Client: A lone cysteine sits in a helix of my target, a GST C-terminal domain-containing protein from Pseudomonadota, and a 69-residue minibinder is modelled across it.

Target: MWKGRLTQIPELAQINKVNVLSRMEWLDKELIDREFIAGGYYTVADITAQCAFVMAKAAVDIHIPAELTNLSDWWARVSSRPTARA

Starting binder: SSSEIEFEIYFSFFGSPAFQDERKRERYVSMMRRFLRDALREEYPDVDVTVEPVEVDPEGVLFRVRLRN

Modelled complex:
Amino acid sequence: MWKGRLTQIPELAQINKVNVLSRMEWLDKELIDREFIAGGYYTVADITAQCAFVMAKAAVDIHIPAELTNLSDWWARVSSRPTARA
Amino acid sequence: SSSEIEFEIYFSFFGSPAFQDERKRERYVSMMRRFLRDALREEYPDVDVTVEPVEVDPEGVLFRVRLRN
């Protein structure tokens, strides 16, 4: 994956669906007590994750599982921002 | 104070056949560029943000992001 932001794990490019699901489960857990990936504020970490999810959906039809409720709530939250609707 | 941060972000196309089509690939890269740029500009309004795709091929895209005060 990407890494240029600050916290990112080295390239996620070798991920199959199983690995991507594992990454989503990890992120869901991290979001239990955080509104955004880096904490209480929307940052470059959220922006890059949004772009990665859009690409994964377009490229390999990956969707956030509904049972990952924290990640799903996060997705709804960041997707409602004005730049996401443009 | 004037400062500049530069970093690169790589997004894999996961070997998807959909991204073997050069026109479709360029449309998605353009969309991603605009989203990254616009979201960063909105979040950091006092910062000059540029986002450019510096390597694009069927396997992925590498963006270079510059943030300058």

Consultant: That is target C51, covered by the binder's F11, F35 and L36. Nothing here comes from an assay: the structures and all effects on binding are a model's predictions. Residues are the binder's unless we call them the target's.

Client: Y10, in the first strand, only grazes target A13. Does Y10P compromise binding relative to the starting design?

Consultant: Yes, it is predicted to compromise it severely, and the mutant has no reliable pose. Proline lacks a backbone NH and fits strands poorly, so it probably distorts this one. The start remains our baseline.

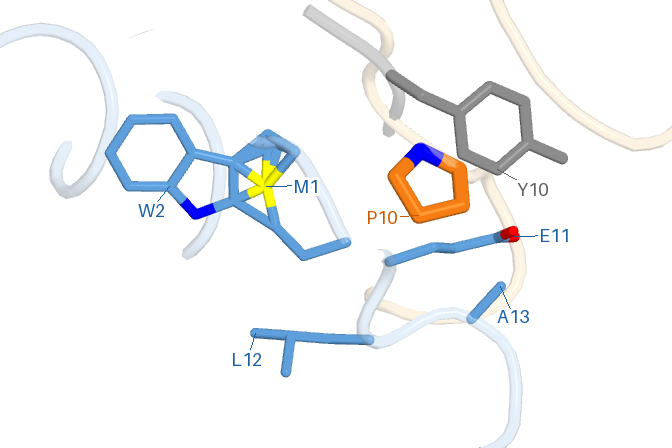
Y10P near target E11, L12 and A13, with the old side chain gray, the new one orange and target residues blue. These views use one predicted model apiece and draw its polar contacts as dashes; some don't hold up in repeat predictions, and the text doesn't count them.

Client: F7, in the same strand, rests on target V44. Before I order F7S, does it hurt binding?

Consultant: Yes, predicted binding suffers. No dependable pose emerges, but a small polar serine presumably cannot cover valine as the ring does. F7 stays.

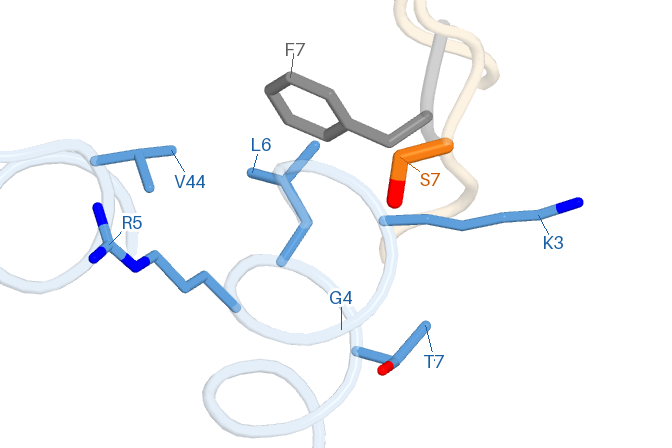
F7S beside target L6 and V44.

Client: S12, in the first strand, contacts target A13. In the following loop, F14 meets target I15, A56, A59 and V60, and S16 hydrogen-bonds to the backbone of target A59. How does S12N/F14K/S16V change affinity?

Consultant: The prediction is a large rise, making this the baseline. The binder shifts: N12 forms backbone-to-backbone hydrogen bonds with target A13 and I15 and touches target Q14, K14 makes a backbone hydrogen bond to target N16, and V16 lies against target I15, N16 and V60. F13 gains target I15, and Y28 takes over target M55 and A59 from F19. Strand-like pairing may explain the gain, though no single edit can be credited.

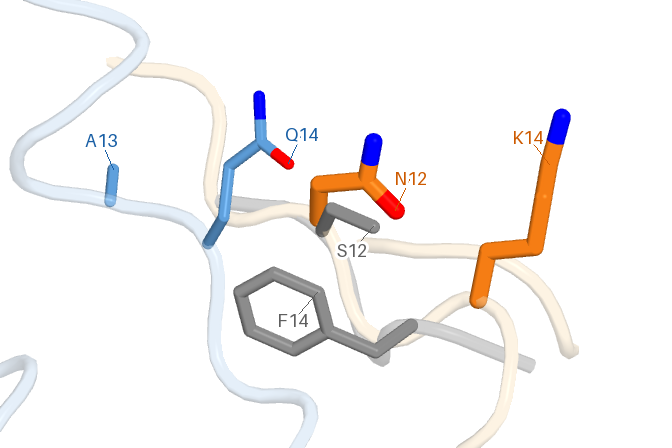
F14K and S12N near target A13 and Q14, with the old binder laid onto the new pose.

Client: In that loop, F13 now bridges target I15 and M55. Your verdict on F13I: tighter, looser or the same?

Consultant: Much looser, by prediction, with no trustworthy pose. Isoleucine is hydrophobic too, so the ring's reach and flat shape probably matter. We keep F13.

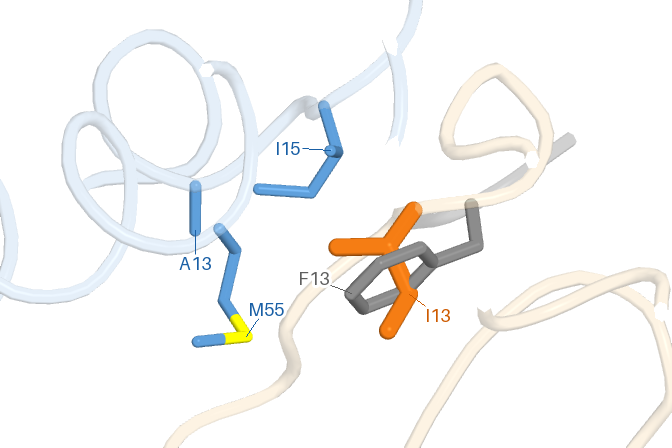
F13I with target A13, I15 and M55, overlaid on the earlier pose.

Client: Near the N-terminus, S2 brushes target M1, E6 skims target K3 through L6, and F7 contacts target L6 and V44. In the helix, L40 meets target I47. If S2A/E6Q/F7N/L40F were built, would it beat the baseline?

Consultant: Probably not; it is predicted to fall far short and cannot be placed with confidence. Another polar replacement for F7 is a plausible cause, but the other edits may contribute.

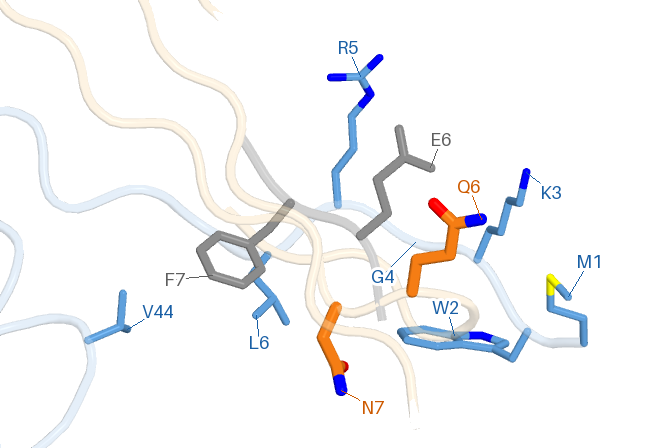
F7N and E6Q near target K3 through L6 and V44, overlaid on the earlier pose.

Client: N12 pairs with target A13 and I15, K14 bonds to target N16, and helix residue M32 covers target C51 and M55. R64, in the third strand, has no lasting contact. Does N12K/K14S/M32F/R64W compromise binding?

Consultant: Yes, heavily in the model, which finds no convincing pose. Phenylalanine might crowd the target helix, or the backbone pairing might be disturbed; this mutant cannot separate those possibilities.

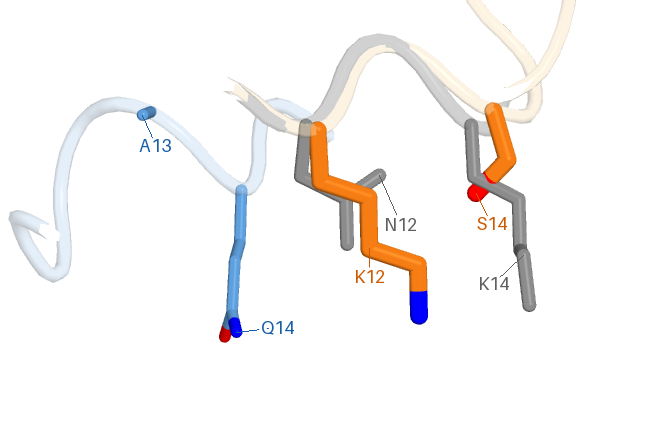
N12K and K14S beside target A13 and Q14.

Client: S2 grazes target M1, and first-strand E4 leans on it. K14 bonds to target N16, and L40 touches target I47. Before S2Y/E4W/K14L/L40Y goes on the order sheet, does it hurt?

Consultant: Yes, binding is expected to suffer. Y2 still grazes target M1, W4 reaches target M1 and K3, L14 keeps the backbone bond, and Y40 spans target V44 and I47. However, F35 loses target I47, so the added bulk may displace useful packing.

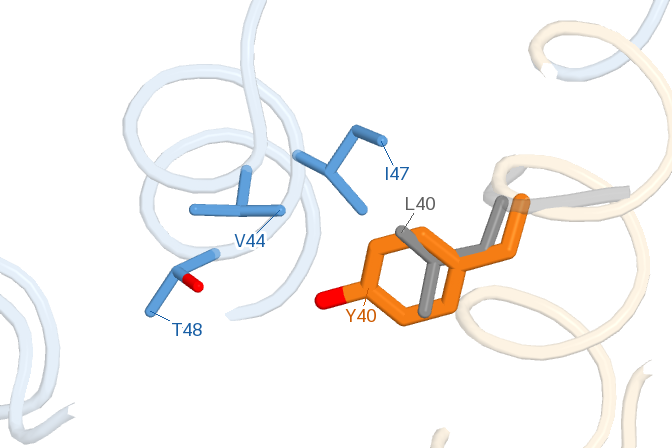
L40Y with target V44, I47 and T48.

Client: Take K14 alone, with its backbone bond to target N16. How does K14E change affinity?

Consultant: It probably lowers it, according to the model. E14 retains only a glancing contact with target N16. Reversing the charge may unsettle the loop, though the contacts don't show why. K14 stays.

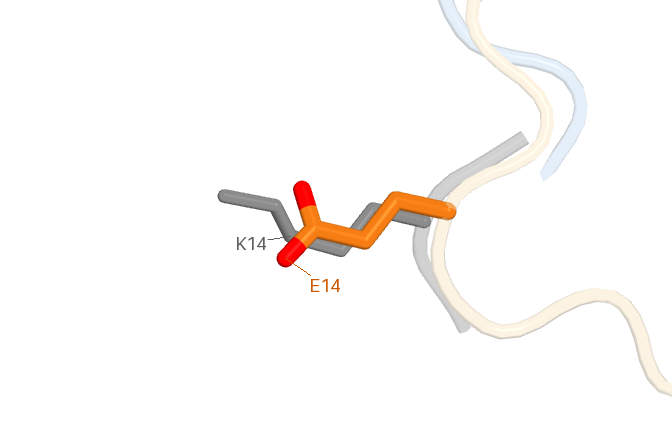
K14E, with no target residue close enough to be drawn.

Client: I5, in the first strand, lies against target W2. Is I5T tighter, looser or the same?

Consultant: About the same, as computed. T5 has no persistent target contact, which suggests that isoleucine's contribution is small. The baseline is unchanged.

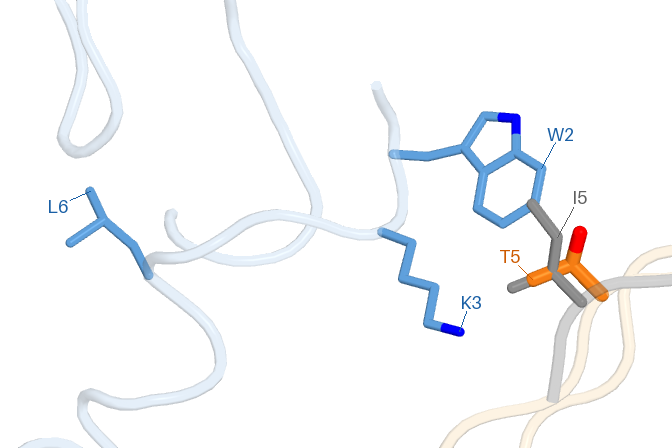
I5T near target W2, K3 and L6.

Client: D38, in the helix, just reaches target T83. Assuming D38N were built, would it bind better than the baseline?

Consultant: Most likely, yes; predicted binding improves, and D38N joins the baseline. N38 settles against target T83, although F35 loses target I47. A neutral amide of similar size is probably easier to tuck against threonine than a charged carboxylate.

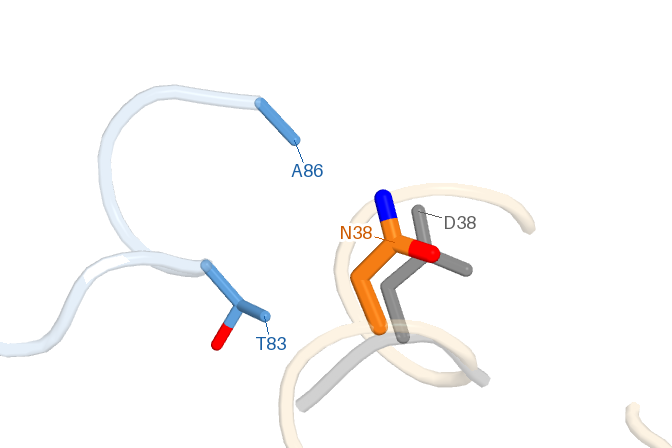
D38N beside target T83 and A86.

Client: Loop residue A18 brushes target A59. In the helix, Y28 covers target M55 and A59, and N38 meets target T83. Third-strand L67 touches target W2. Does A18L/Y28L/N38F/L67M compromise binding?

Consultant: Yes, the predicted loss is large. L18 gains a hold on target A59, and F38 contacts target P82, T83 and A86. But L28 hardly reaches its partners, M67 lets go of target W2, and E8 loses its backbone hydrogen bond to target Q8. The new packing apparently cannot compensate.

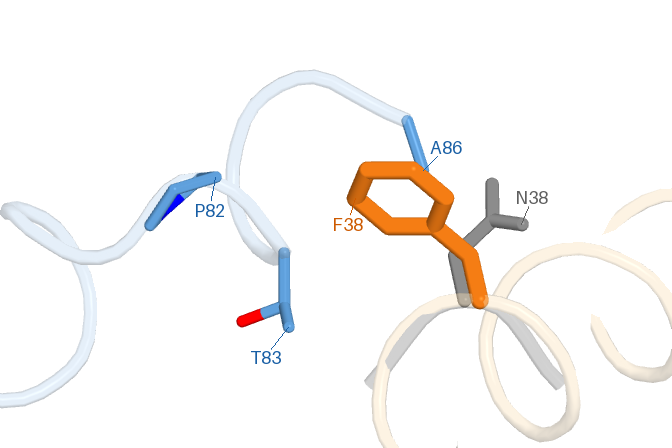
N38F with target P82, T83 and A86.

Client: S3, early in the first strand, skims target W2. Before I order S3H, does it hurt binding?

Consultant: No, it is predicted to be essentially neutral. H3 also only skims target W2, so there is probably little to gain or lose. The baseline keeps serine.

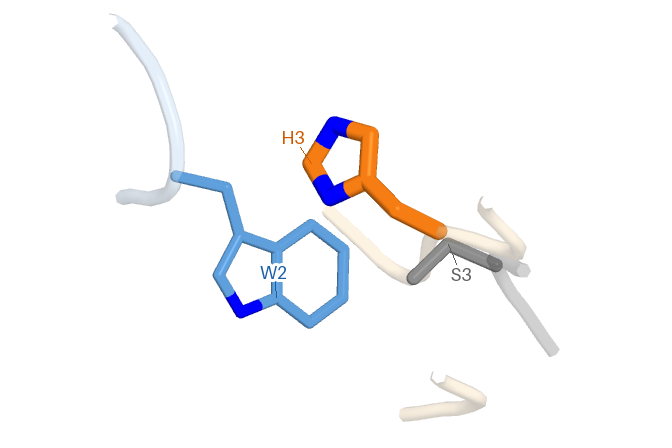
S3H beside target W2.

Client: F13 bridges target I15 and M55. Along the helix, Y28 meets target M55 and A59, F35 target Q50 and C51, and A39 target I47. How does F13E/Y28F/F35K/A39G change affinity?

Consultant: Modelled affinity drops sharply, and the binder docks differently. E13 grazes target L12 and A13, F28 has no stable partner, K35 hydrogen-bonds to the backbone of target A58, and G39 brushes target V54 and A58. Charges in place of rings probably suit this largely nonpolar surface poorly.

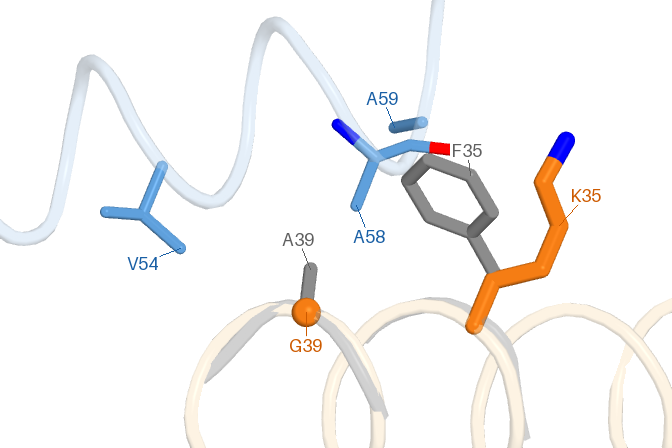
F35K and A39G near target V54, A58 and A59, with the old binder laid onto the new pose.

Client: First-strand F11 nestles among target A13, T48, C51 and A52. In the helix, M31 touches target M55 and N38 target T83. Your verdict on F11W/M31V/N38Q: tighter, looser or the same?

Consultant: Far looser in the prediction, with no reliable placement. Tryptophan may be too large for the F11 pocket, though that edit is not isolated.

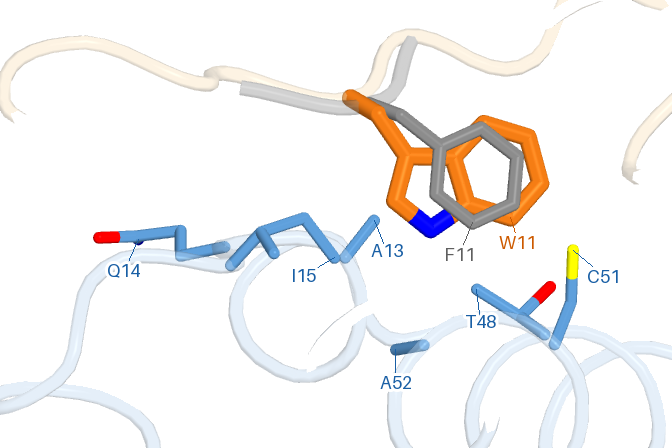
F11W among target A13, T48, C51 and A52, overlaid on the earlier pose.

Client: In the first strand, E8 has its backbone bond to target Q8, and I9 skims target Q8, V44 and T48. F13 spans target I15 and M55, while K14 only brushes target N16 in this baseline. Would E8R/I9N/F13L/K14R, once built, bind better?

Consultant: Probably not; it is expected to fall well short. Without a credible pose the cause is uncertain, but removing the F13 ring echoes F13I.

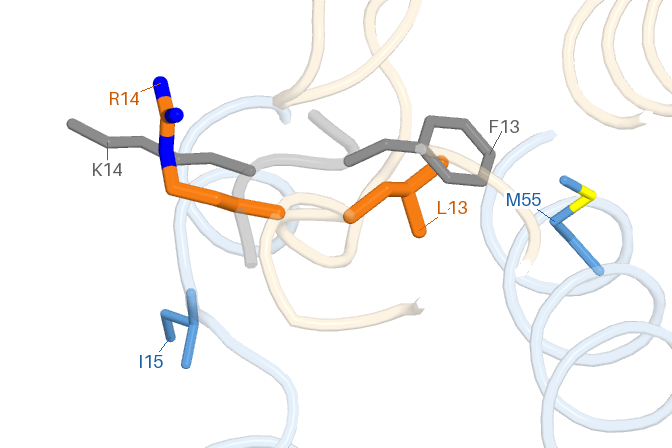
K14R and F13L with target I15 and M55.

Client: Loop residue G15 grazes target N16, Y28 covers target M55 and A59, and A39 meets target I47. Does G15L/Y28A/A39G compromise binding?

Consultant: Yes, greatly, as modelled. The binder shifts, L15 reaches target S22, and A28 and G39 keep only faint contacts. F7, E8 and F11 lose target L6, Q8 and A13, respectively. Trimming the helix face and replacing a flexible glycine could each unseat it.

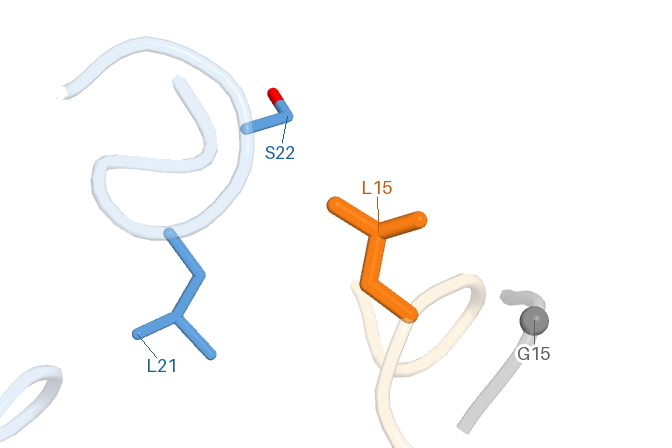
G15L near target L21 and S22, with the old binder laid onto the new pose.

Client: Back to N38, against target T83. Before I put N38Y on the order sheet, does it hurt?

Consultant: Yes, predicted binding suffers badly. Y38 lies on target A86 instead, while F7 picks up target W2. A large ring probably fits poorly where the compact amide sits, which is also consistent with the mutant containing N38F.

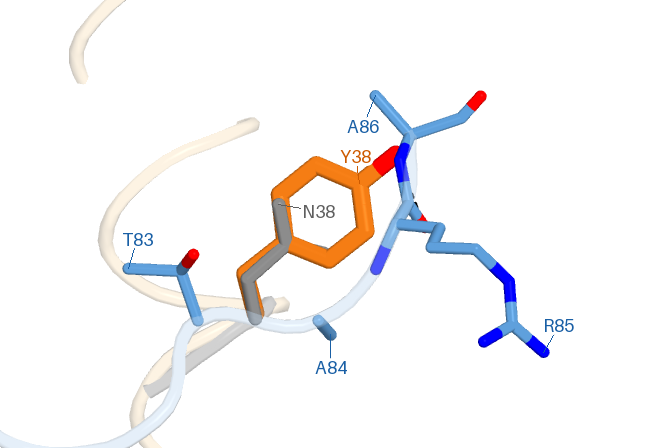
N38Y beside target T83 through A86.

Client: S3 brushes target W2, and I5 contacts target W2 and L6. Y44 and V47, in the loop after the helix, also touch target W2. How does S3H/I5E/Y44F/V47A change affinity?

Consultant: It probably raises it, the model says, so this becomes the baseline. H3, E5, F44 and A47 all contact target W2, and E5 retains target L6. F44 extends to target R5 and L6, and E43 gains a backbone hydrogen bond to target R5. Shedding a hydroxyl and some bulk may let the loop sit closer. S3H alone is neutral, but its share here is unknown, as is each of the others'.

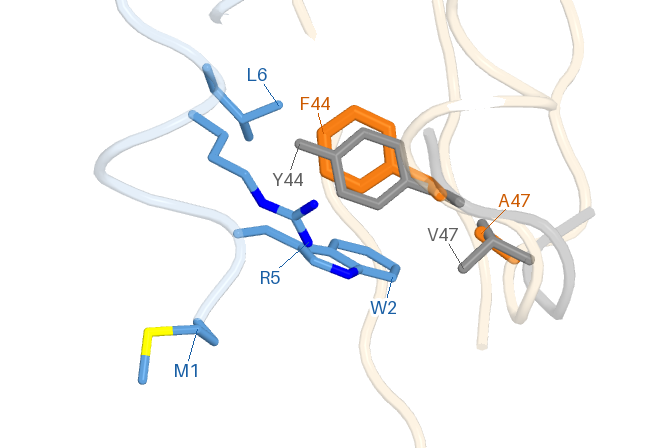
Y44F and V47A with target M1, W2, R5 and L6.

Client: F13 bridges target I15 and M55, helix residue E42 rests on target P82 and T83, and L67 meets target W2. Is F13M/E42D/L67Y tighter, looser or the same?

Consultant: Much looser, by prediction. M13 keeps target I15 but misses target M55. D42 hydrogen-bonds to target T83 and Y67 contacts target W2, while H3 and E5 lose their packing. The broken bridge is a plausible cause, in line with the other F13 replacements.

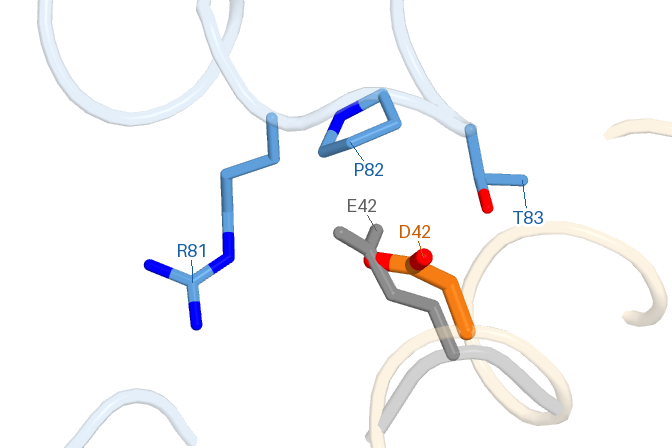
E42D beside target R81, P82 and T83.

Client: Which design comes out best overall?

Consultant: The one carrying S3H/I5E/S12N/F14K/S16V/D38N/Y44F/V47A. It is predicted to bind far better than the start, with a confidently modelled interface.

Final binder: SSHEEEFEIYFNFKGVPAFQDERKRERYVSMMRRFLRNALREEFPDADVTVEPVEVDPEGVLFRVRLRN

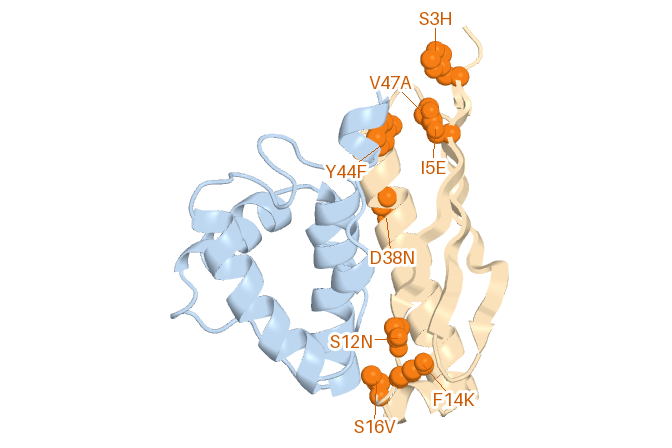
The final complex, with the target pale blue, the binder pale orange and side chains that differ from the start as orange spheres.

Client: So what does this target want from a binder?

Consultant: The predictions favor an aromatic core: F7 on target L6 and V44, F11 and F35 around target C51, F13 between target I15 and M55, and Y28 on target M55 and A59. Single edits support F7 and especially F13; the others rest on contacts and combined edits. Nonpolar M31, M32, L36, A39 and L40 complete that face.

Around the core, they favor backbone pairing from position 12 to target A13 and I15, lysine over glutamate at 14, valine at 16, and a compact neutral amide at 38. Near target W2 they favor F44 and A47 in combination with H3 and E5, although positions 3 and 5 look tolerant. They argue against proline in the first strand, polar or smaller substitutes for the core rings, and an aromatic side chain at 38. Extra bulk can add contacts while predicted binding falls.